Mutating a two-helix minibinder against a SIMPL domain-containing protein

The target is a SIMPL domain-containing protein from Alteromonadaceae, and the binder is a 63-residue minibinder. All structures and outcomes here come from computation, and none is measured experimentally.

Target sequence: MSWKVVLLAAVGLVLNFQTLAAERTLQVAGQGVISAAPDAYTLTMVIEERGAVVSKLNEQANHKLNAVVSFLLSQGITEDAVQSMSVNLSPWYEHTSNGRENKGFVLTRQVRVTSNQLQNYDTVLDGAMKRGINRIDQFEFINTHPDEVYRQALIAAVEDAKARASLIAKQMGVSISGVIAVTETRGYSQPPVGVRMRVQQEAAISLPGQTDTSATVNVTFAIEN

Starting design: DDDDELDRWARRSLRRLDRIYRRLMERYDDDDDDDDDHDDYIARLPRIFRRIRAFILALLRAR

A model of the two together, with the target as the first chain:
């Protein structure tokens, strides 16, 4: 046995005393929900043309689109608030006694409008239908200050996480010594479906039903003693 | 006054909403299309109109 082999083994042994220390942690999820009254609506409308000749469908759709857009502008809706989507073209089939038959094409165009005049929605719908709108794909009441509302929800979520962690730490007989990690999960808000079976508690208003904006955070706290 | 004007607008709006809904549904009843887009629209349209109606009714309840 060479003394050089003994020395190499000794050095290797000294260099390998590394251990992973277990961190003492407390992980919680906090949730904040802010209800805000809508101050506008969005509406998506569709022009749909069917036929065999694509160039004719495009002309018909463009004519109707121009009429609808001109009408919306005449109602005080600005050009910035109107978005027309690209043309979508797909095969048109009909069910017949001989099975499915190709009848030509379906050409669609979408028009999305945002209006801060909540009370004009019926005039907008009626006038657009008179000018060629065939379908209504979406109607949503929105708040036009979504970043401010979300910021409030995020603050509430952080406060909720801190309160939960404090409660758990007290019951476990430990102290919170710091924050190791924070993960924010920004969800998309949904309009309240069926809008709370609860009655609005105040005679609050001529205002529309509220929408909820939520934020979630996952926080890992360091704990001690 | 302003409450009376809102009430008249809301009642008129509900009648117009019902008329608009019937016209859109009649177009579907006459529709000879049997694809999946048709089924999706039939499911969505009543929900859209229920939300609008709930908004108008909430305005009336706030009185």
């Amino acid at each position: 046995m060479s003394w050089k082999v003994v020395l190499l083994a000794a050095v290797g042994l000294v260099l390998n005393f590394q251990t992973l220390a277990a961190e003492r942690t407390l992980q919680v999820a906090g949730q904040g929900v802010i209800s805000a009254a809508p101050d506008a609506y969005t509406l998506t409308m569709v022009i749909e043309e069917r036929g065999a000749v694509v160039s004719k469908l495009n002309e018909q759709a463009n004519h109707k689109l121009n009429a609808v857009v001109s009408f919306l502008l005449s109602q005080g809706i600005t050009e910035d608030a109107v978005q027309s989507m690209s043309v979508n073209l797909s095969p048109w089939y009909e069910h017949t006694s001989n099975g499915r038959e190709n009848k030509g094409f379906v050409l669609t165009r979408q028009v999305r409008v945002t209006s801060n005049q909540l009370q004009n929605y019926d005039t907008v719908l009626d006038g657009a239908m008179k000018r060629g709108i065939n379908r209504i794909d979406q109607f949503e009441f929105i708040n036009t200050h979504p970043d401010e509302v979300y910021r409030q929800a995020l603050i509430a979520a952080v406060e909720d996480a801190k309160a939960r962690a404090s409660l758990i730490a007290k019951q476990m007989g430990v102290s919170i010594s710091g924050v190791i990690a924070v993960t924010e999960t920004r969800g998309y808000s949904q309009p309240p479906v069926g809008v709370r079976m609860r009655v609005q508690q105040e005679a609050a208003i001529s205002l529309p039903g509220q929408t909820d904006t939520s934020a979630t955070v996952n926080v890992t706290f360091a704990i001690e003693n | 006054d302003d409450d009376d004007e809102l009430d008249r607008w809301a009642r008129r709006s509900l009648r117009r909403l019902d008329r608009i809904y019937r016209r859109l549904m009649e177009r579907y009843d006459d529709d000879d299309d049997d694809d999946d887009d048709h089924d999706d629209y039939i499911a969505r349209l009543p929900r859209i109109f229920r939300r609008i109606r709930a908004f108008i009714l909430a305005l009336l309840r706030a009185r």

The binder has two helices joined by an acidic loop. Its first helix follows a target helix: binder W9 and S13 meet target Q119 and Y121, binder R16, R19 and R23 form salt bridges with target D122 and D126, and binder I20 and L24 cover target M129. The second helix runs along the target strand from R135 to F141, with binder I52 and I56 reaching back to target Y121. In the loop, binder D33 pairs with target R50. Every mutation below is in the binder.

Mutant 1. The interaction made by the W9H variant is predicted to lose strength against the running best, here the starting design. In the first helix, W9 rests against target Q119 and Y121 and hydrogen-bonds to the Q119 backbone. With histidine, the binder cannot be placed reliably. The smaller, more polar ring probably covers too little of this patch, and W9 stays.

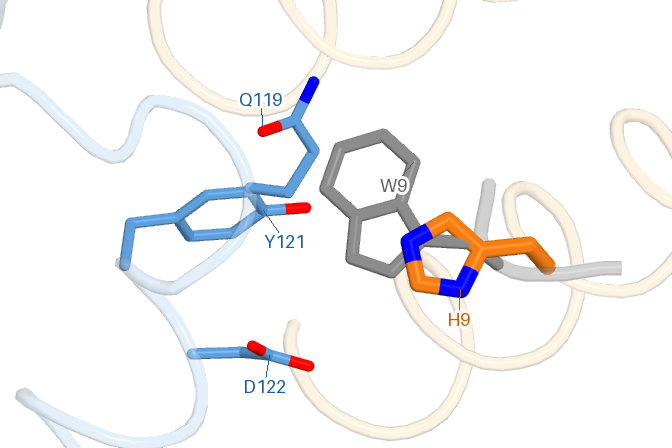
W9H beside target Q119, Y121 and D122, with the old side chain gray, the new one orange and target residues blue. These views use one predicted model apiece and draw its polar contacts as dashes; the description keeps to bonds found in a majority of the models.

Mutant 2. With I20L, I56M and A62I together, predicted binding goes down. I20 lies against target L125, D126 and M129, I56 touches target Y121, and A62, near the binder's end, has no lasting contact. The mutant's placement is too uncertain to read new contacts or single out a cause. All three mutations are dropped.

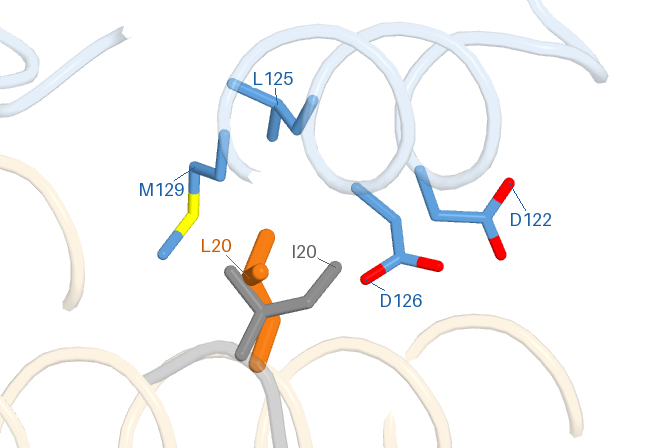
I20L with target D122, L125, D126 and M129.

Mutant 3. For binding to the target, F55W is predicted to be beneficial. In the second helix, F55 sits against target L118 and F141. Tryptophan keeps both and also reaches Y121, as binder L17 now does. Binder R44 loses its salt bridge to target D137, and binder I48 slips off target I136. The larger ring plausibly fills this hydrophobic patch well enough to outweigh those losses. This mutant becomes the running best.

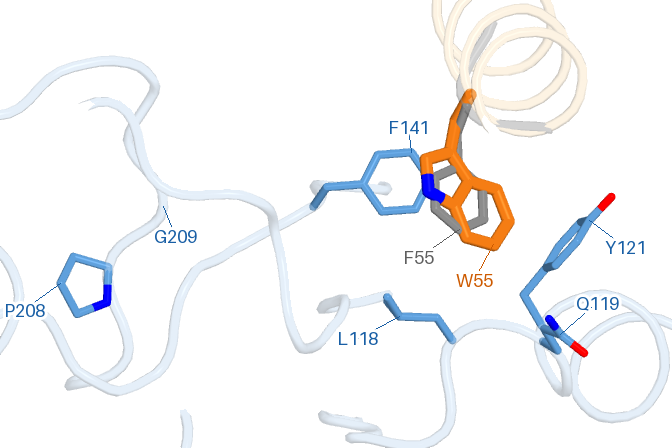
F55W among target L118, Q119, Y121, F141, P208 and G209.

Mutant 4. The modelled effect of L24T is reduced engagement relative to the running best. L24, in the first helix, spans target M129 and I136, whereas threonine reaches only M129. Binder I20 and R23 also lose M129, although salt bridges form from binder R16 to target D126 and from binder R44 to target D137. A short, polar side chain seems to loosen the hydrophobic cluster more than these charge pairs can repay. L24 stays.

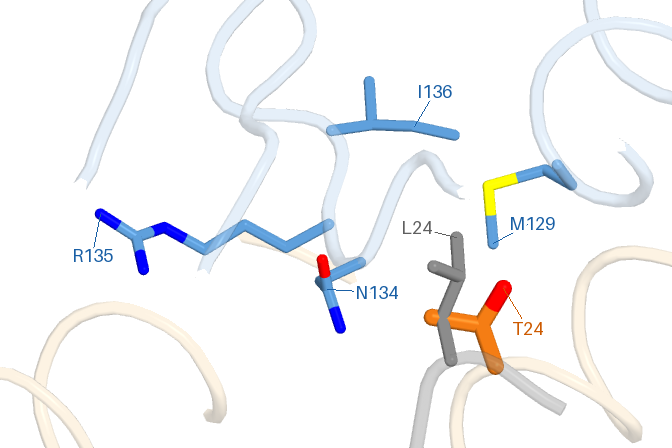
L24T with target M129, N134, R135 and I136.

Mutant 5. The predicted binding outcome for W9A, D32Q and I48W, compared with the running best, is a large loss. No dependable bound arrangement emerges. Alanine removes the ring that covers target Q119 and Y121, while loop residue D32 has no stable contact to lose. I48 only grazes the target strand from I136 to F139, where tryptophan might crowd. W9A is a suspect given mutant 1, but the effects cannot be separated, and none of the three is kept.

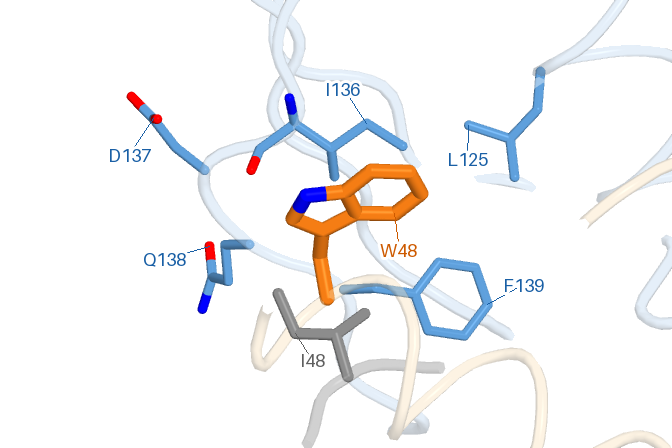
I48W near target L125 and I136 to F139, with the variant overlaid on the earlier design's pose.

Mutant 6. The R12H, R27N and L45Y variant is predicted to roughly keep the strength of the running best. H12 brushes target D122, where R12 has no lasting contact, and N27 retains only a trace of R27's contact with target N134. Y45 turns a marginal contact with target I136 into a closer one and hydrogen-bonds to its backbone, but binder Y41 gives up its own bond to that backbone. Binder S13 and R44 gain polar contacts with target D122 and D137, respectively. Gains and losses may cancel, and the running best is unchanged.

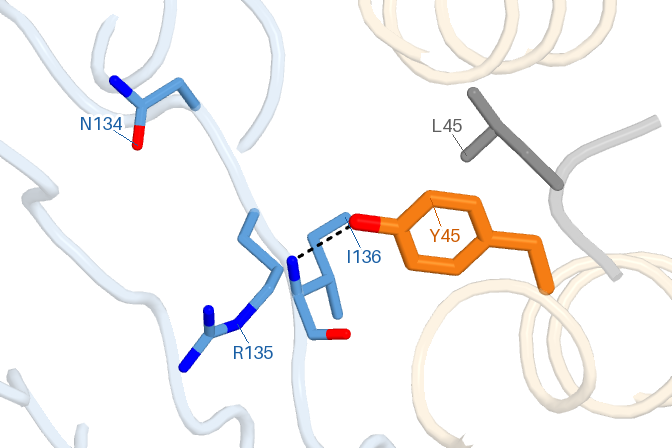
L45Y with target N134, R135 and I136.

Mutant 7. With I56V, predicted binding goes up. Valine, one carbon smaller, still touches target Y121 from the second helix. Binder S13 now nestles against Y121, binder D34 meets target H95, and the salt bridge from binder R44 to target D137 returns. Binder R51 loses its hydrogen bond to the target F139 backbone. The smaller side chain may let the helices settle better around Y121, though its own contact does not explain the gain. I56V joins F55W in the running best.

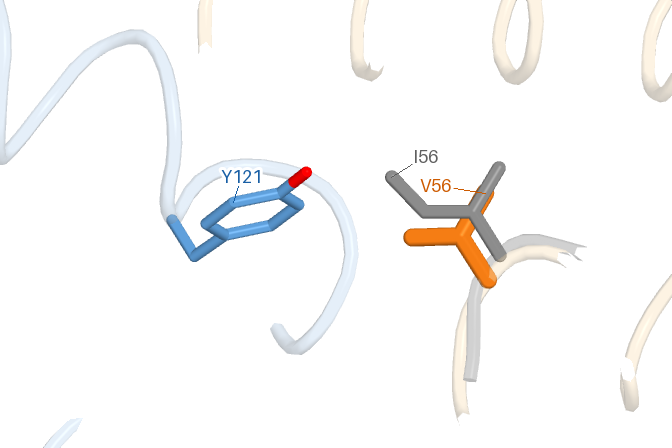
I56V beside target Y121.

Mutant 8. For predicted binding, S13D is strongly detrimental. In the first helix, S13 fits against target Y121 and hydrogen-bonds to it. With aspartate, the model finds no convincing position for the binder. A likely reason is that a negative charge is poorly tolerated against an aromatic ring and near the acidic target D122. S13 stays.

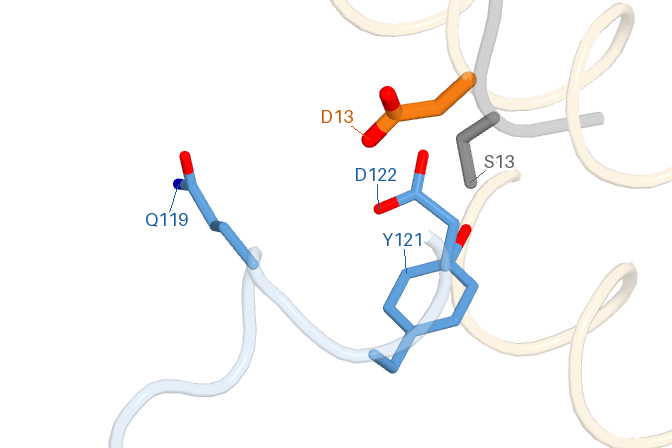
S13D with target Q119, Y121 and D122.

Mutant 9. Together, L24V, Y41F and R61M leave modelled engagement far below the running best. V24 keeps target M129 but loses N134 and I136. Binder I20 and R23 again come off M129, and binder R27 leaves N134. F41 still lies against target R135 and I136 but lacks the hydroxyl for tyrosine's bond to the I136 backbone. M61 loses the faint contact of R61 with target P208. The echo of L24T suggests that position 24 needs leucine's reach, although valine is not isolated here. The set is dropped.

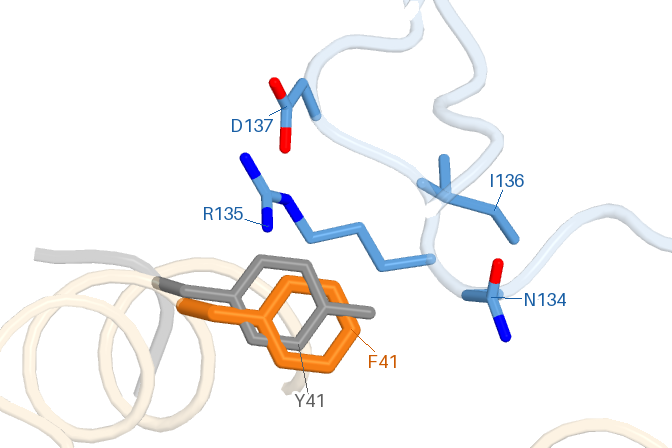
Y41F with target N134, R135, I136 and D137.

Mutant 10. The predicted outcome for D31N, against the running best, is a wash. At the end of the first helix, neither aspartate nor asparagine holds a contact with the target, which may be why removing the charge matters little. Binder R51 regains its bond to the target F139 backbone without evident benefit. The mutation is not kept.

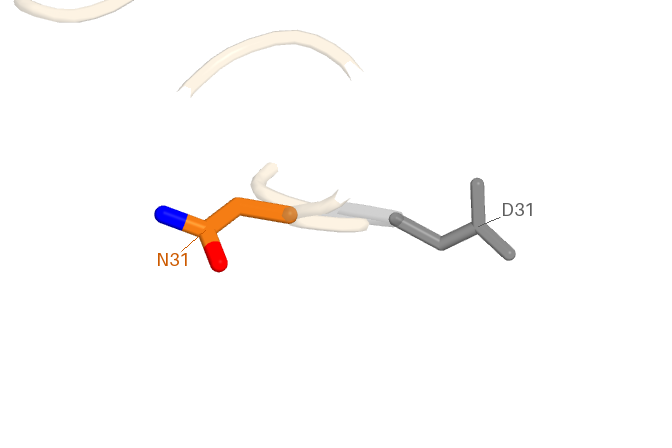
D31N, with the old binder overlaid on the new pose and no target residue near enough to draw.

Mutant 11. The interaction made by the R27Y variant is expected to be about as strong as that of the running best. Late in the first helix, R27 leans on target N134. Tyrosine keeps that contact and adds hydrogen bonds to target E48 and N134, while binder D34 loses its close contact with target H95. The new bonds bring no net gain, perhaps because they replace bonds to water. R27 stays.

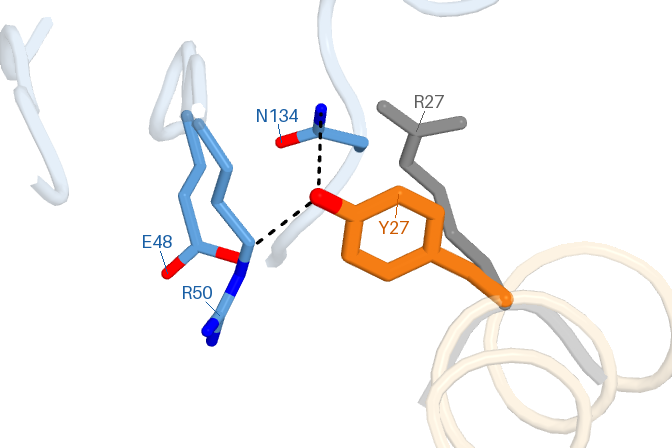
R27Y with target E48, R50 and N134.

Mutant 12. With I42L, predicted binding stays put. Neither side chain engages the target from this position in the second helix, so little change is unsurprising. Binder D34 again moves off target H95, suggesting that this contact contributes little. The running best stands.

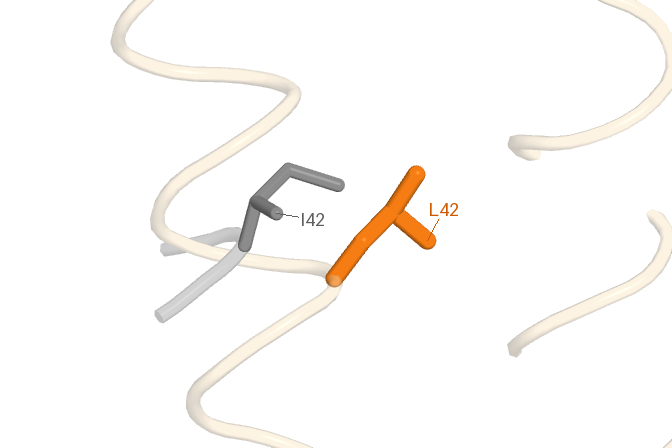
I42L, with no target residue close enough to show.

Mutant 13. On its own, I20L is predicted to be neutral for binding. Leucine covers target L125, D126 and M129 just as isoleucine does, and binder R27 adds a hydrogen bond to the target N134 backbone. Either side chain appears to serve. This points to I56M, A62I or the combination in mutant 2, although the background has since changed. I20 is retained.

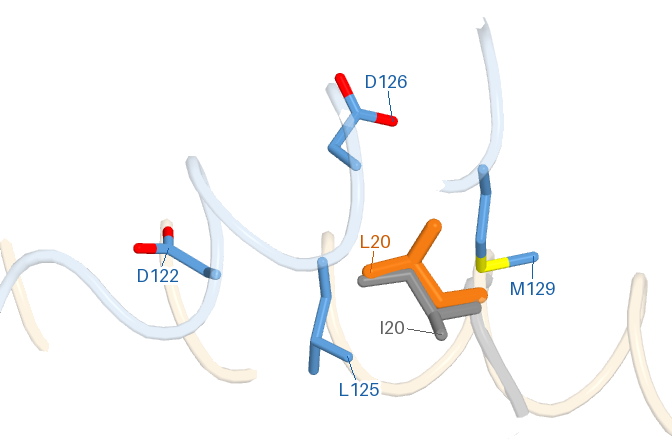
I20L with target D122, L125, D126 and M129.

Mutant 14. Modelled engagement with D32I is comparable to the running best. This loop position makes no persistent target contact as either an acidic or a hydrophobic residue, which probably explains its tolerance. Binder R51 recovers its bond to the target F139 backbone, while binder L24 and R27 ease off target N134. The mutation is not carried forward.

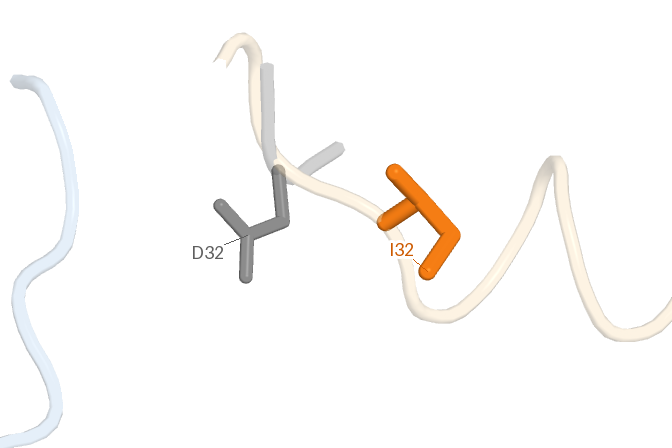
D32I, with the old binder overlaid on the new pose and no target residue within drawing range.

Mutant 15. The computed binding outcome for W9R, D34E and Y41W is a large loss against the running best. The mutations replace W9 at target Q119 and Y121, D34 with its hydrogen bond to target H95, and Y41 at target R135 and I136. The binder's position becomes uncertain, so new contacts cannot be read. As in mutants 1 and 5, losing W9 coincides with losing a defined pose, but the other two mutations may contribute. All are discarded.

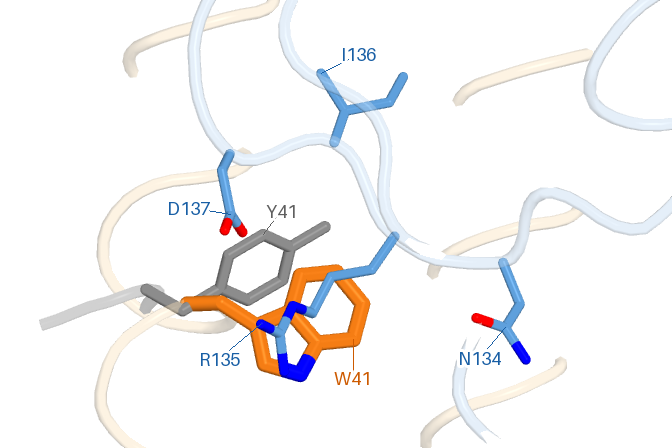
Y41W with target N134, R135, I136 and D137.

Mutant 16. The D34P variant is predicted to roughly match the strength of the running best. Proline gives up the loop's hydrogen bond and close contact with target H95. Elsewhere, binder R12 forms a salt bridge with target D122, and binder R51 bonds to the target F139 backbone. The H95 contact looks dispensable, or at least easily offset. D34 stays.

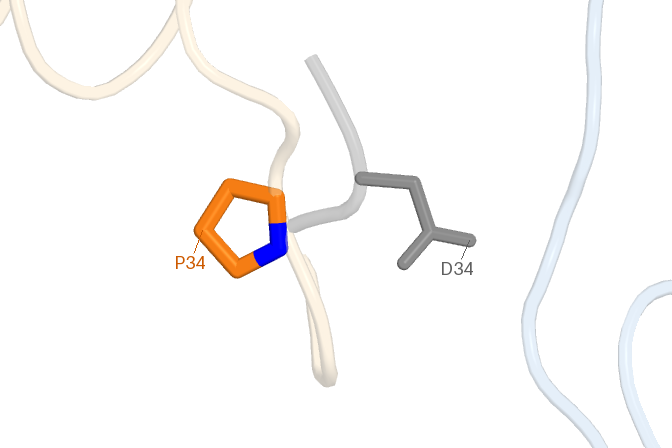
D34P, with the old binder overlaid on the new pose and no target residue near enough to show.

Mutant 17. With R27Y, D31N and R51N together, predicted binding goes up. Y27 keeps the contact with target N134, and also rests against and hydrogen-bonds to target E48. N31, unlike D31, lies against target R50 and hydrogen-bonds to it, partly through backbone. N51, like R51, only skims target F141. Binder Y41 loses its bond to the target I136 backbone, and binder R44 comes near the like-charged target R135. R27Y and D31N are each neutral alone and R51N is never tested alone, so the gain belongs to the set, possibly through better seating of the first helix's end. All three are kept.

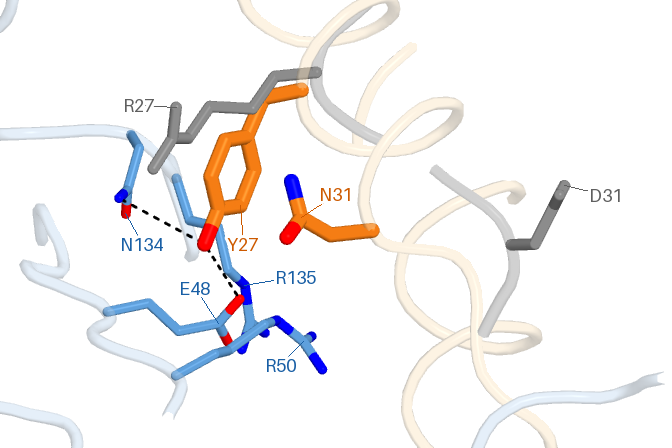
R27Y and D31N with target E48, R50, N134 and R135.

Mutant 17 is the overall best, carrying R27Y, D31N, R51N, F55W and I56V. It is predicted to bind far better than the starting design, and its interface is modelled with confidence.

Final design: DDDDELDRWARRSLRRLDRIYRRLMEYYDDNDDDDDDHDDYIARLPRIFRNIRAWVLALLRAR

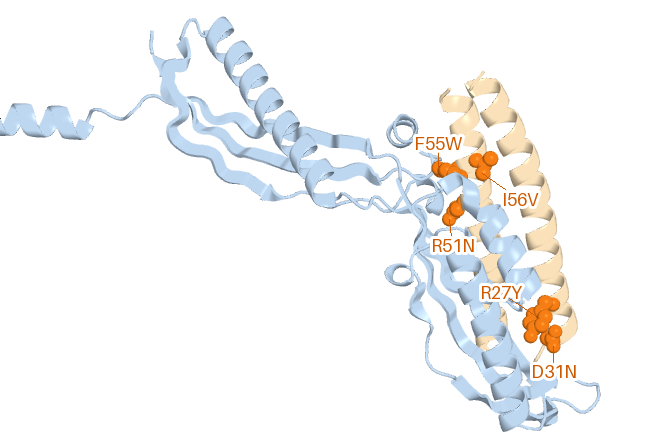
The whole final complex, with the target pale blue, the binder pale orange and side chains that differ from the start as orange spheres.

The predictions favor a binder that closely surrounds target Y121. That means tryptophan at binder position 9, a small uncharged serine at 13, hydrophobic L17 and I52, and valine in preference to isoleucine at 56. Tryptophan is also favored at 55, where it spans target L118, Y121 and F141. Over target L125, M129 and I136, the models accept isoleucine or leucine at binder position 20 and prefer leucine at 24.

Around this core, the best design pairs binder R16, R23 and R44 with target D122, D126 and D137, and keeps binder Y41 against target R135. Binder Y27 and N31 extend the interface to target E48 and R50, with a predicted benefit seen only when combined with each other and N51. Binder positions 32, 34 and 42 tolerate the single mutations tried but gain nothing from them. The predictions argue against replacing W9, putting an acidic residue at 13 or shortening L24, and they suggest that an added hydrogen bond or salt bridge is seldom enough on its own.